# A nanobody against a bacterial NADH:ubiquinone oxidoreductase intermediate-associated protein 30 domain-containing protein

Target sequence: MHTKYNLLLLFLSISMPMNILSNISNNPSNWYVVTDQVMGGKSELKVGIDDGVFNLSGYVTTENNGGFVRLAHSPKNVDKEVKGIRFMAKGNNETYEVHVTMQGLRMPPWAYHSSTFDVNSEWKMFEINFSDFEKKSGVSPKLRPNNIRDISFAGYGRDFDVDLQVKEISFY

Starting nanobody: QVQLVESGGALVQPGGSLRLSCAASGFIAGLYASRWYRQAPGKEREWVAGMDRRAGFISYEDSVKGRFTISRDDARNTVYLQMNSLKPEDTAVYYCNVQLLGSYWGQGTQVTVSS

Computed backbone of the complex, before any changes:
């Protein structure tokens, strides 16, 4: 019967959840910008998405005790066996950071784990093991992949222009 | 597509209270980063309060600490600013700001604190 074949095809297409592939979704509803304006800073970030590429532009300023911009993702169902994050990036010859925040109540913006990466005008692959992240504040819980609240790409800690492209973001 | 509508501004006496509302429409994922700003006559717009719901962080400008409270209602997609113990220097147009991938502003609501 034609109906049985159609139902089988639908089941096969539904059986491939994205978290099995360890890919981070580029759905705009799962990504958001946070800047130091949450605490009165003056940094700005604008993010566009074009053909799976995040285009980050803006600036970081330490004015008013600020100094950060972040493009953040709230991952779902991260397996505890995940080792790290992988991505391609290029930009304006600056140092950027990956920040990881853990689930917990009332954590300030400085309660994160971080690792740095340097970009230039050429696409480069970055692979950063969670064991290489540094705890930045004593109030952060231990980094556990299955307890991640969000993971972000950040301009941080100094005055500079942001010009960063990121694509092909996944857990490994 | 994203729209913010502030309301609740009024004329009040010193020591009074007001609650400002910022209703957001056109959002799918809620109000991750919300802020209140104000602009007094002849002054530049200044930050008053900020909230990062996902990080659990709330912060206030020093002159309003202990008097103002930012909060949100996810079911109504609305951000609030409760203003207590109002002073004449709190007189301003109050603006709501919400950030997702882009930054969105309301048109403002007037608060006047006067005898």

The site ran along the target's strand at Tyr32 to Thr35 into a short helix at Gln37 to Met39, with a loop around Pro109 nearby. The nanobody's CDR3 lay against the strand, Arg35, Tyr37 and Trp47 hydrogen-bonded to target Gln37 or Thr35, and CDR2 reached across the helix to the loop.

Every structure and outcome here was computed, and none was measured. Residues are numbered sequentially along each chain, not by an antibody scheme. Each mutant was built on, and compared with, the working design, meaning the best one up to that point.

## CDR2 beside the helix, CDR3 beside the strand

With Gly50Trp, the modelled interface deteriorated sharply. The binder's glycine had only grazed target Val38, and the mutant could not be placed on the target with confidence. A glycine that makes little contact can still matter for the room it leaves, and an indole probably did not fit.

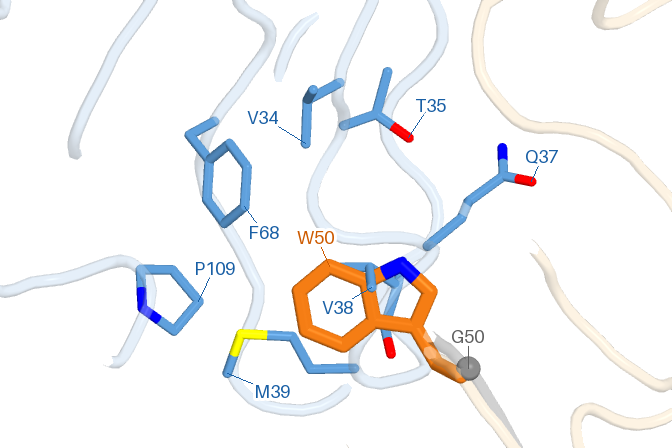
Gly50Trp laid onto the earlier pose near target Gln37, Val38 and Met39, with the old side chain gray, the new one orange and target residues blue. Dashes in these pictures mark polar contacts in a single prediction; some don't hold up in repeat predictions, and the text doesn't count them.

Gly50Phe + Phe57Leu also caused a large deterioration in the model, again leaving no reliable pose. Binder Phe57 had covered target Val38, Met39, Pro108, Pro109 and Trp110, a broad surface for a leucine to fill. Their effects cannot be separated, though another ring at position 50 may have been enough.

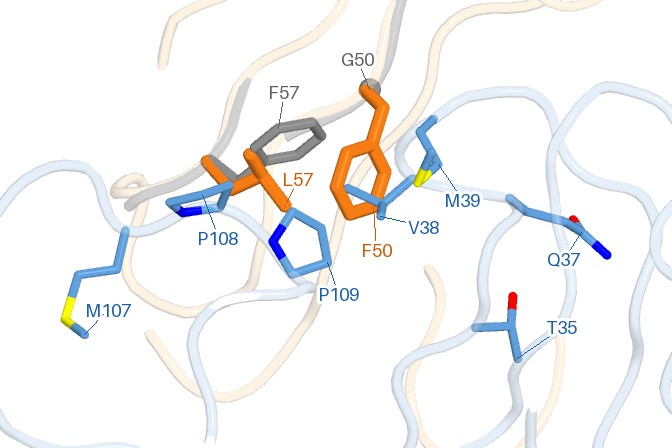
Gly50Phe + Phe57Leu laid onto the earlier pose, with target Val38, Met39, Pro108 and Pro109.

Leu101Ser made the modelled interface deteriorate severely. The CDR3 leucine had nestled against target Trp31, Val47 and Ile49, and without it no convincing complex emerged. Serine is short and polar, so it presumably left this hydrophobic patch unfilled.

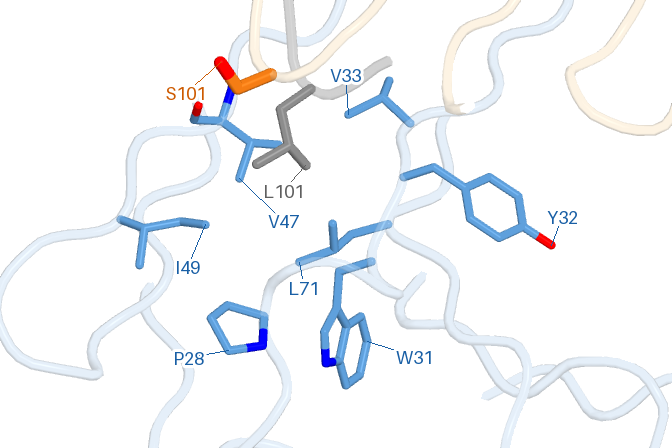
Leu101Ser among target Trp31, Val47, Ile49 and Leu71.

Met51Tyr brought a plain deterioration of the modelled interface. Old and new side chains alike only brushed target Val38, but binder Phe57 lost its contact with target Pro108. The bulkier residue may have acted indirectly, by shifting CDR2.

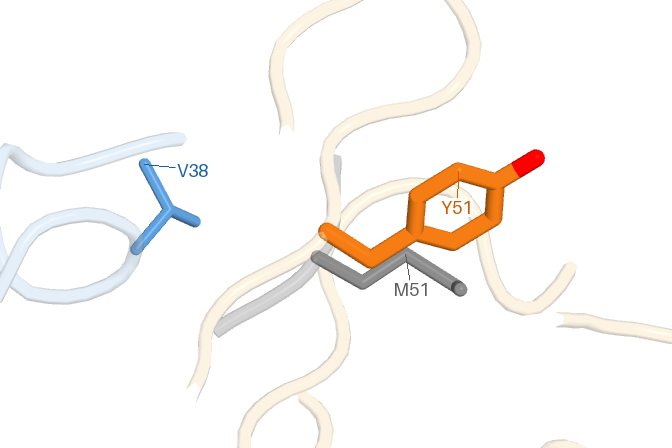
Met51Tyr beside target Val38.

## The loops around target Tyr32 and Val38

With Leu31Pro + Leu100Ile, the modelled interface improved greatly, and this mutant became the working design. Binder position 31, in CDR1, had no consistent target contact before or after, and position 100 kept its main-chain hydrogen bond to target Val33. These contacts do not explain the gain. Proline restricts a loop and β-branched isoleucine favors an extended backbone, so either might have steadied the binding conformation, but neither was tried alone.

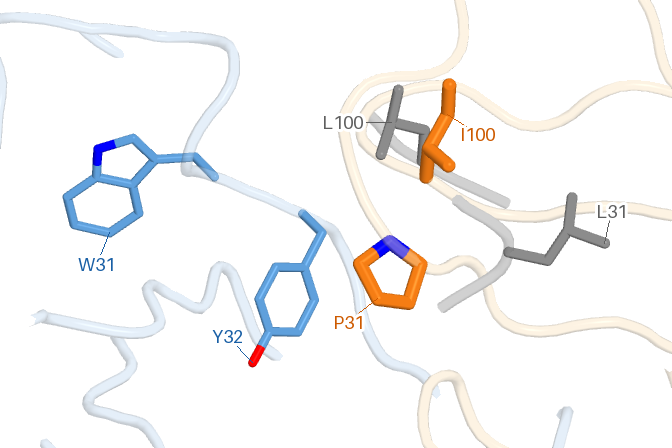
Leu31Pro + Leu100Ile with target Trp31 and Tyr32.

The modelled interface deteriorated with Arg53Gly + Phe57Trp. In the working design, binder Arg53 lay against target Tyr32 and hydrogen-bonded to it and to Ser74; glycine did none of this. The tryptophan kept target Pro108 and Pro109 and added Trp110, but left Val38 and Met39. Either loss could have mattered, and a new contact from binder Pro31 to target Tyr32 did not compensate.

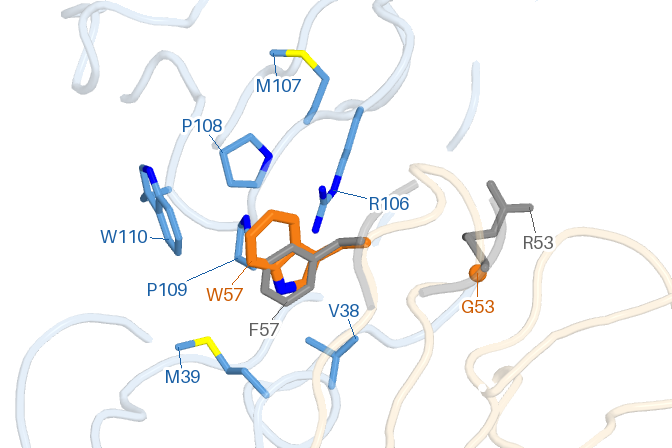
Arg53Gly + Phe57Trp with target Val38, Met39 and Pro108 to Trp110.

For Gly50Glu, the deterioration in the model was large. In place of glycine's light touch on target Val38, there was no trustworthy pose at all. Burying a carboxylate would be costly, but since aromatic rings had fared as badly here, lack of space is the simpler inference.

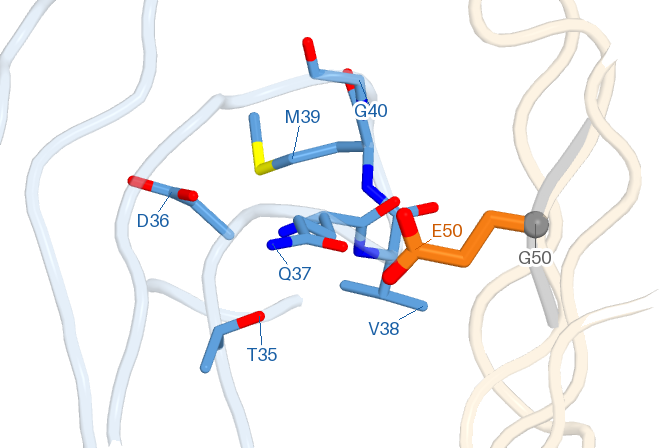
Gly50Glu laid onto the earlier pose beside target Thr35 to Gly40.

Ala29Glu + Arg53Phe made the modelled interface deteriorate. Binder Ala29 had touched target Ser29, whereas the glutamate found no lasting partner. Phenylalanine still leaned on target Tyr32, and binder Pro31 joined it, but the ring could not supply arginine's hydrogen bonds to Tyr32 and Ser74. Both mutants lacking Arg53 thus fell short, which suggests those bonds were useful, although each carried a second mutation.

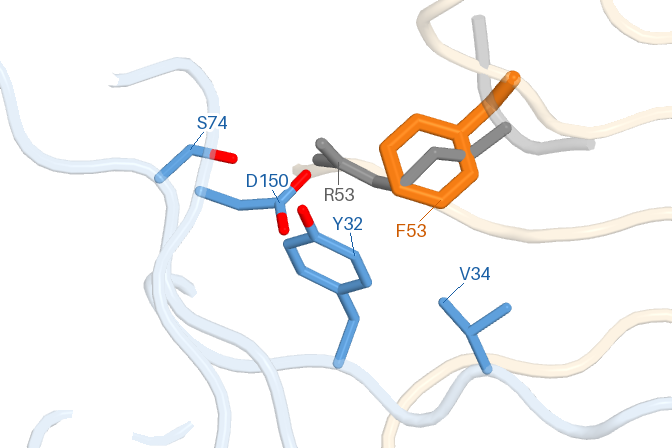
Arg53Phe with target Tyr32, Val34, Ser74 and Asp150.

## CDR2 from the helix to the Arg106 loop

Phe57Met led to a deterioration of the modelled interface. Methionine held on to target Met39 and Pro109 but gave up Val38 and Pro108, and binder Ala29 lost target Ser29. This single mutation suggests that hydrophobicity alone was insufficient: a flat phenyl ring seemed to span helix and loop better than a flexible chain.

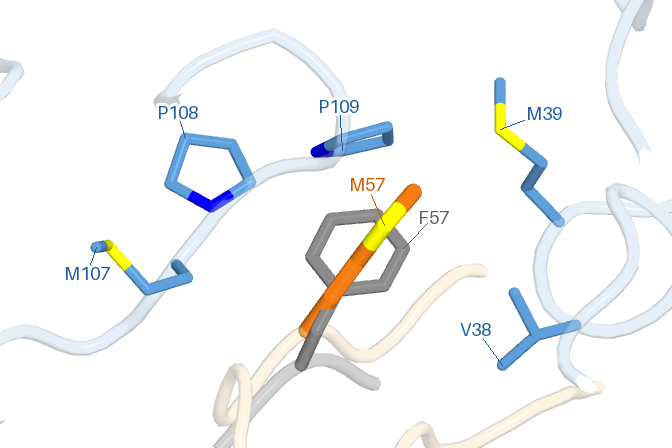
Phe57Met with target Val38, Met39, Pro108 and Pro109.

On making Asp52Val, the modelled interface deteriorated. The aspartate had scarcely reached target Val38, while valine packed against Val34 and Val38. Binder Arg35 and Trp47 also gained Val38, and Pro31 gained target Tyr32. However, hydrogen bonds from binder Arg35 to target Thr35 and from binder Arg53 to target Tyr32 disappeared, as did the binder's Ala29 contact. The extra packing apparently came at the expense of more useful polar contacts.

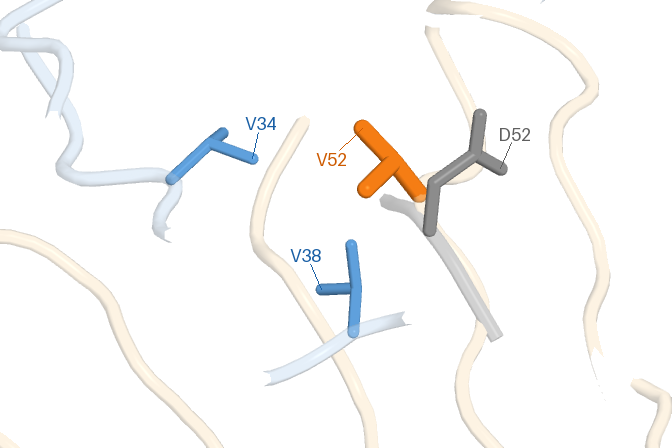
Asp52Val beside target Val34 and Val38.

Ser59Asn left the modelled interface essentially unchanged and was not kept. The binder's serine had rested on target Met39, whereas asparagine only skimmed Val38 and Met39. That particular contact probably contributed little.

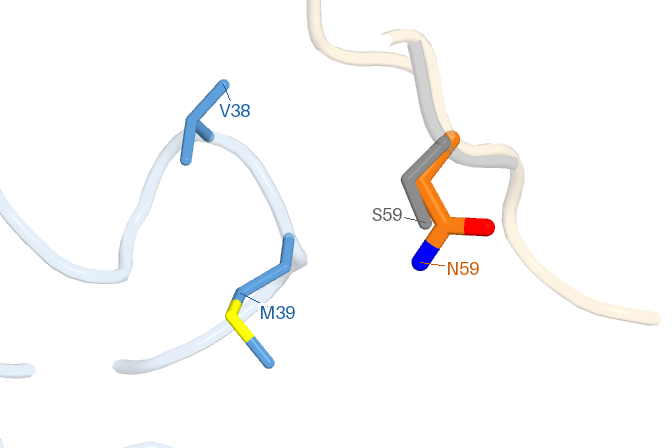
Ser59Asn near target Val38 and Met39.

With Gly56Asn, the modelled interface improved, and the mutation joined the working design. The binder's glycine had hardly met target Arg106, but asparagine packed against it. Asparagine tolerates many of the turn conformations that glycine adopts, so it may have added surface without distorting CDR2, and its neutral amide is a reasonable neighbor for an arginine.

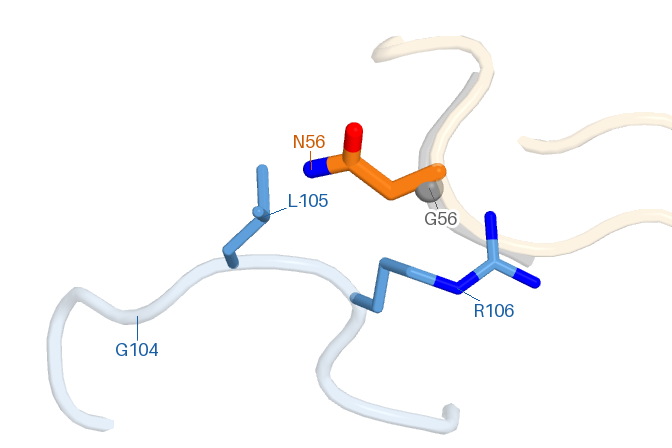
Gly56Asn beside target Gly104, Leu105 and Arg106.

Asp52Asn made no appreciable difference to the modelled interface, so the aspartate stayed. Both residues only grazed target Val38, although binder Arg54 lost a salt bridge to target Asp150. Neither that bridge nor the charge at position 52 seemed essential. Taken with the valine result, this pointed to a preference for a small polar side chain.

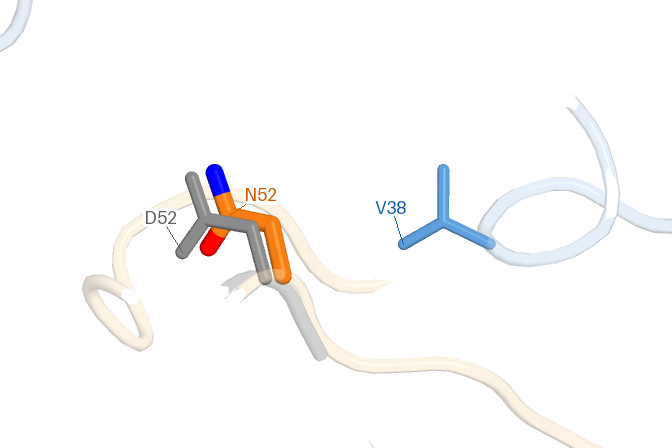
Asp52Asn near target Val38.

## CDR1, CDR3 and the CDR2 turn

Ala33Val produced a steep deterioration of the modelled interface. The binder's alanine had made no regular target contact, and valine reached target Val38. Meanwhile binder Arg35 lost its hydrogen bond to target Thr35, and Leu101 came off target Tyr32. As with Asp52Val, added packing on Val38 coincided with losing the Thr35 bond, suggesting that bulk here nudged the partners out of register.

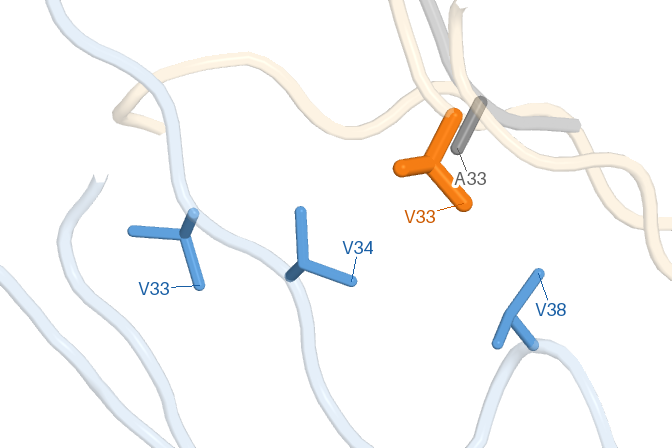
Ala33Val with target Val33, Val34 and Val38.

The modelled interface deteriorated drastically with Gly30Arg + Gln99Glu, and no dependable pose remained. Binder Gly30 had no persistent target contact, while Gln99 had lain against target Val33. A charge beside that hydrophobic residue could have been costly, or CDR1 may have needed its glycine; the pair did not distinguish these possibilities.

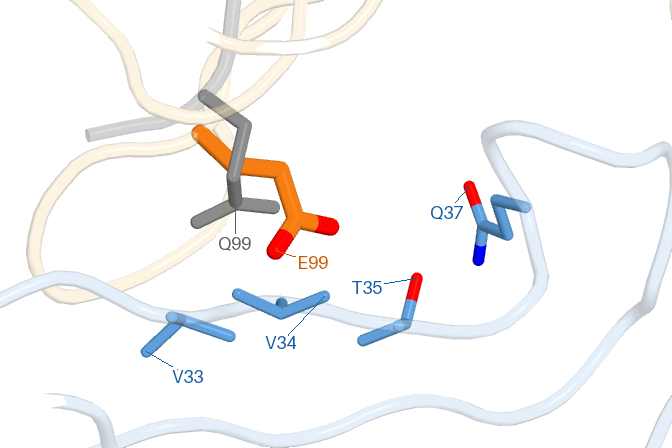
Gln99Glu with target Val33, Val34, Thr35 and Gln37.

Ala55Ser + Asn56Gly gave a large deterioration in the model. Binder Ala55 had lacked a stable contact, and Asn56 had packed on target Arg106. Both new residues hydrogen-bonded to Arg106 through their backbones, and binder Pro31 and Arg54 gained target Tyr32. However, binder Arg53 lost its hold on Tyr32, and Phe57 left target Met39. CDR2 seemed to have shifted unfavorably. Undoing Gly56Asn probably contributed, but the serine's share was not isolated.

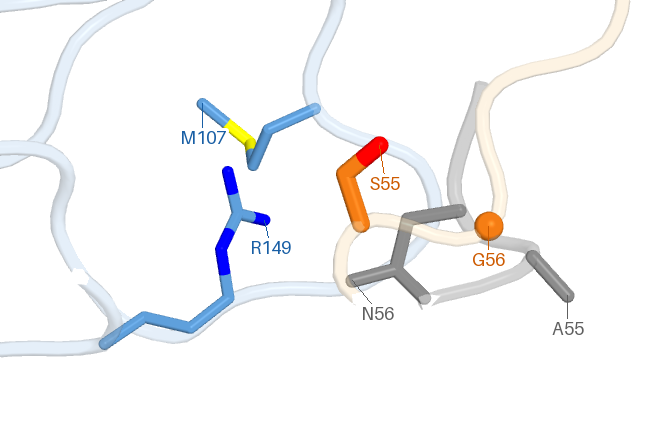
Ala55Ser + Asn56Gly near target Met107 and Arg149, with the old binder laid onto the new pose.

## The resulting complex

The best design overall carried Leu31Pro + Gly56Asn + Leu100Ile. Its modelled interface was greatly improved over the start and was predicted with confidence.

Final nanobody: QVQLVESGGALVQPGGSLRLSCAASGFIAGPYASRWYRQAPGKEREWVAGMDRRANFISYEDSVKGRFTISRDDARNTVYLQMNSLKPEDTAVYYCNVQILGSYWGQGTQVTVSS

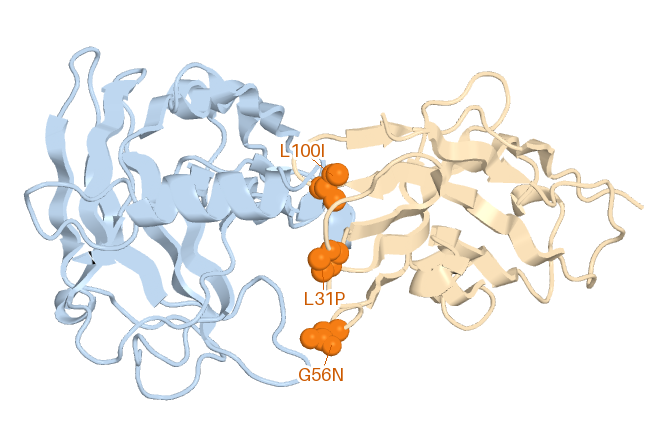
The whole final complex, with the target pale blue, the binder pale orange and side chains that differ from the start as orange spheres.

## What this target wants from a binder

The predictions favor two hydrophobic anchors on the binder. Leu101 covered target Pro28, Trp31, Tyr32 and Val47 in the final model, and Phe57 bridged target Val38 and Met39 to Pro109 and Trp110. Serine at the first position and methionine at the second were both disfavored.

Between these, the models favor keeping the polar contacts in register. Binder Arg35 hydrogen-bonded to target Thr35 and Gln37, and binder Tyr37 and Trp47 also engaged Gln37, though none of the three was mutated. Binder Ile100 paired its backbone with target Val33, where Gln99 also packed. At the edges, the predictions favor Asn56 against target Arg106 and, less certainly, Arg53 against target Tyr32. Binder Pro31 and Ile100 are supported only as a pair.

Around target Val38, the predictions favor restraint: glycine at binder position 50, alanine at 33, methionine over tyrosine at 51, and aspartate or asparagine at 52. Extra bulk or hydrophobic packing there is best avoided, since it repeatedly accompanied a poorer modelled interface.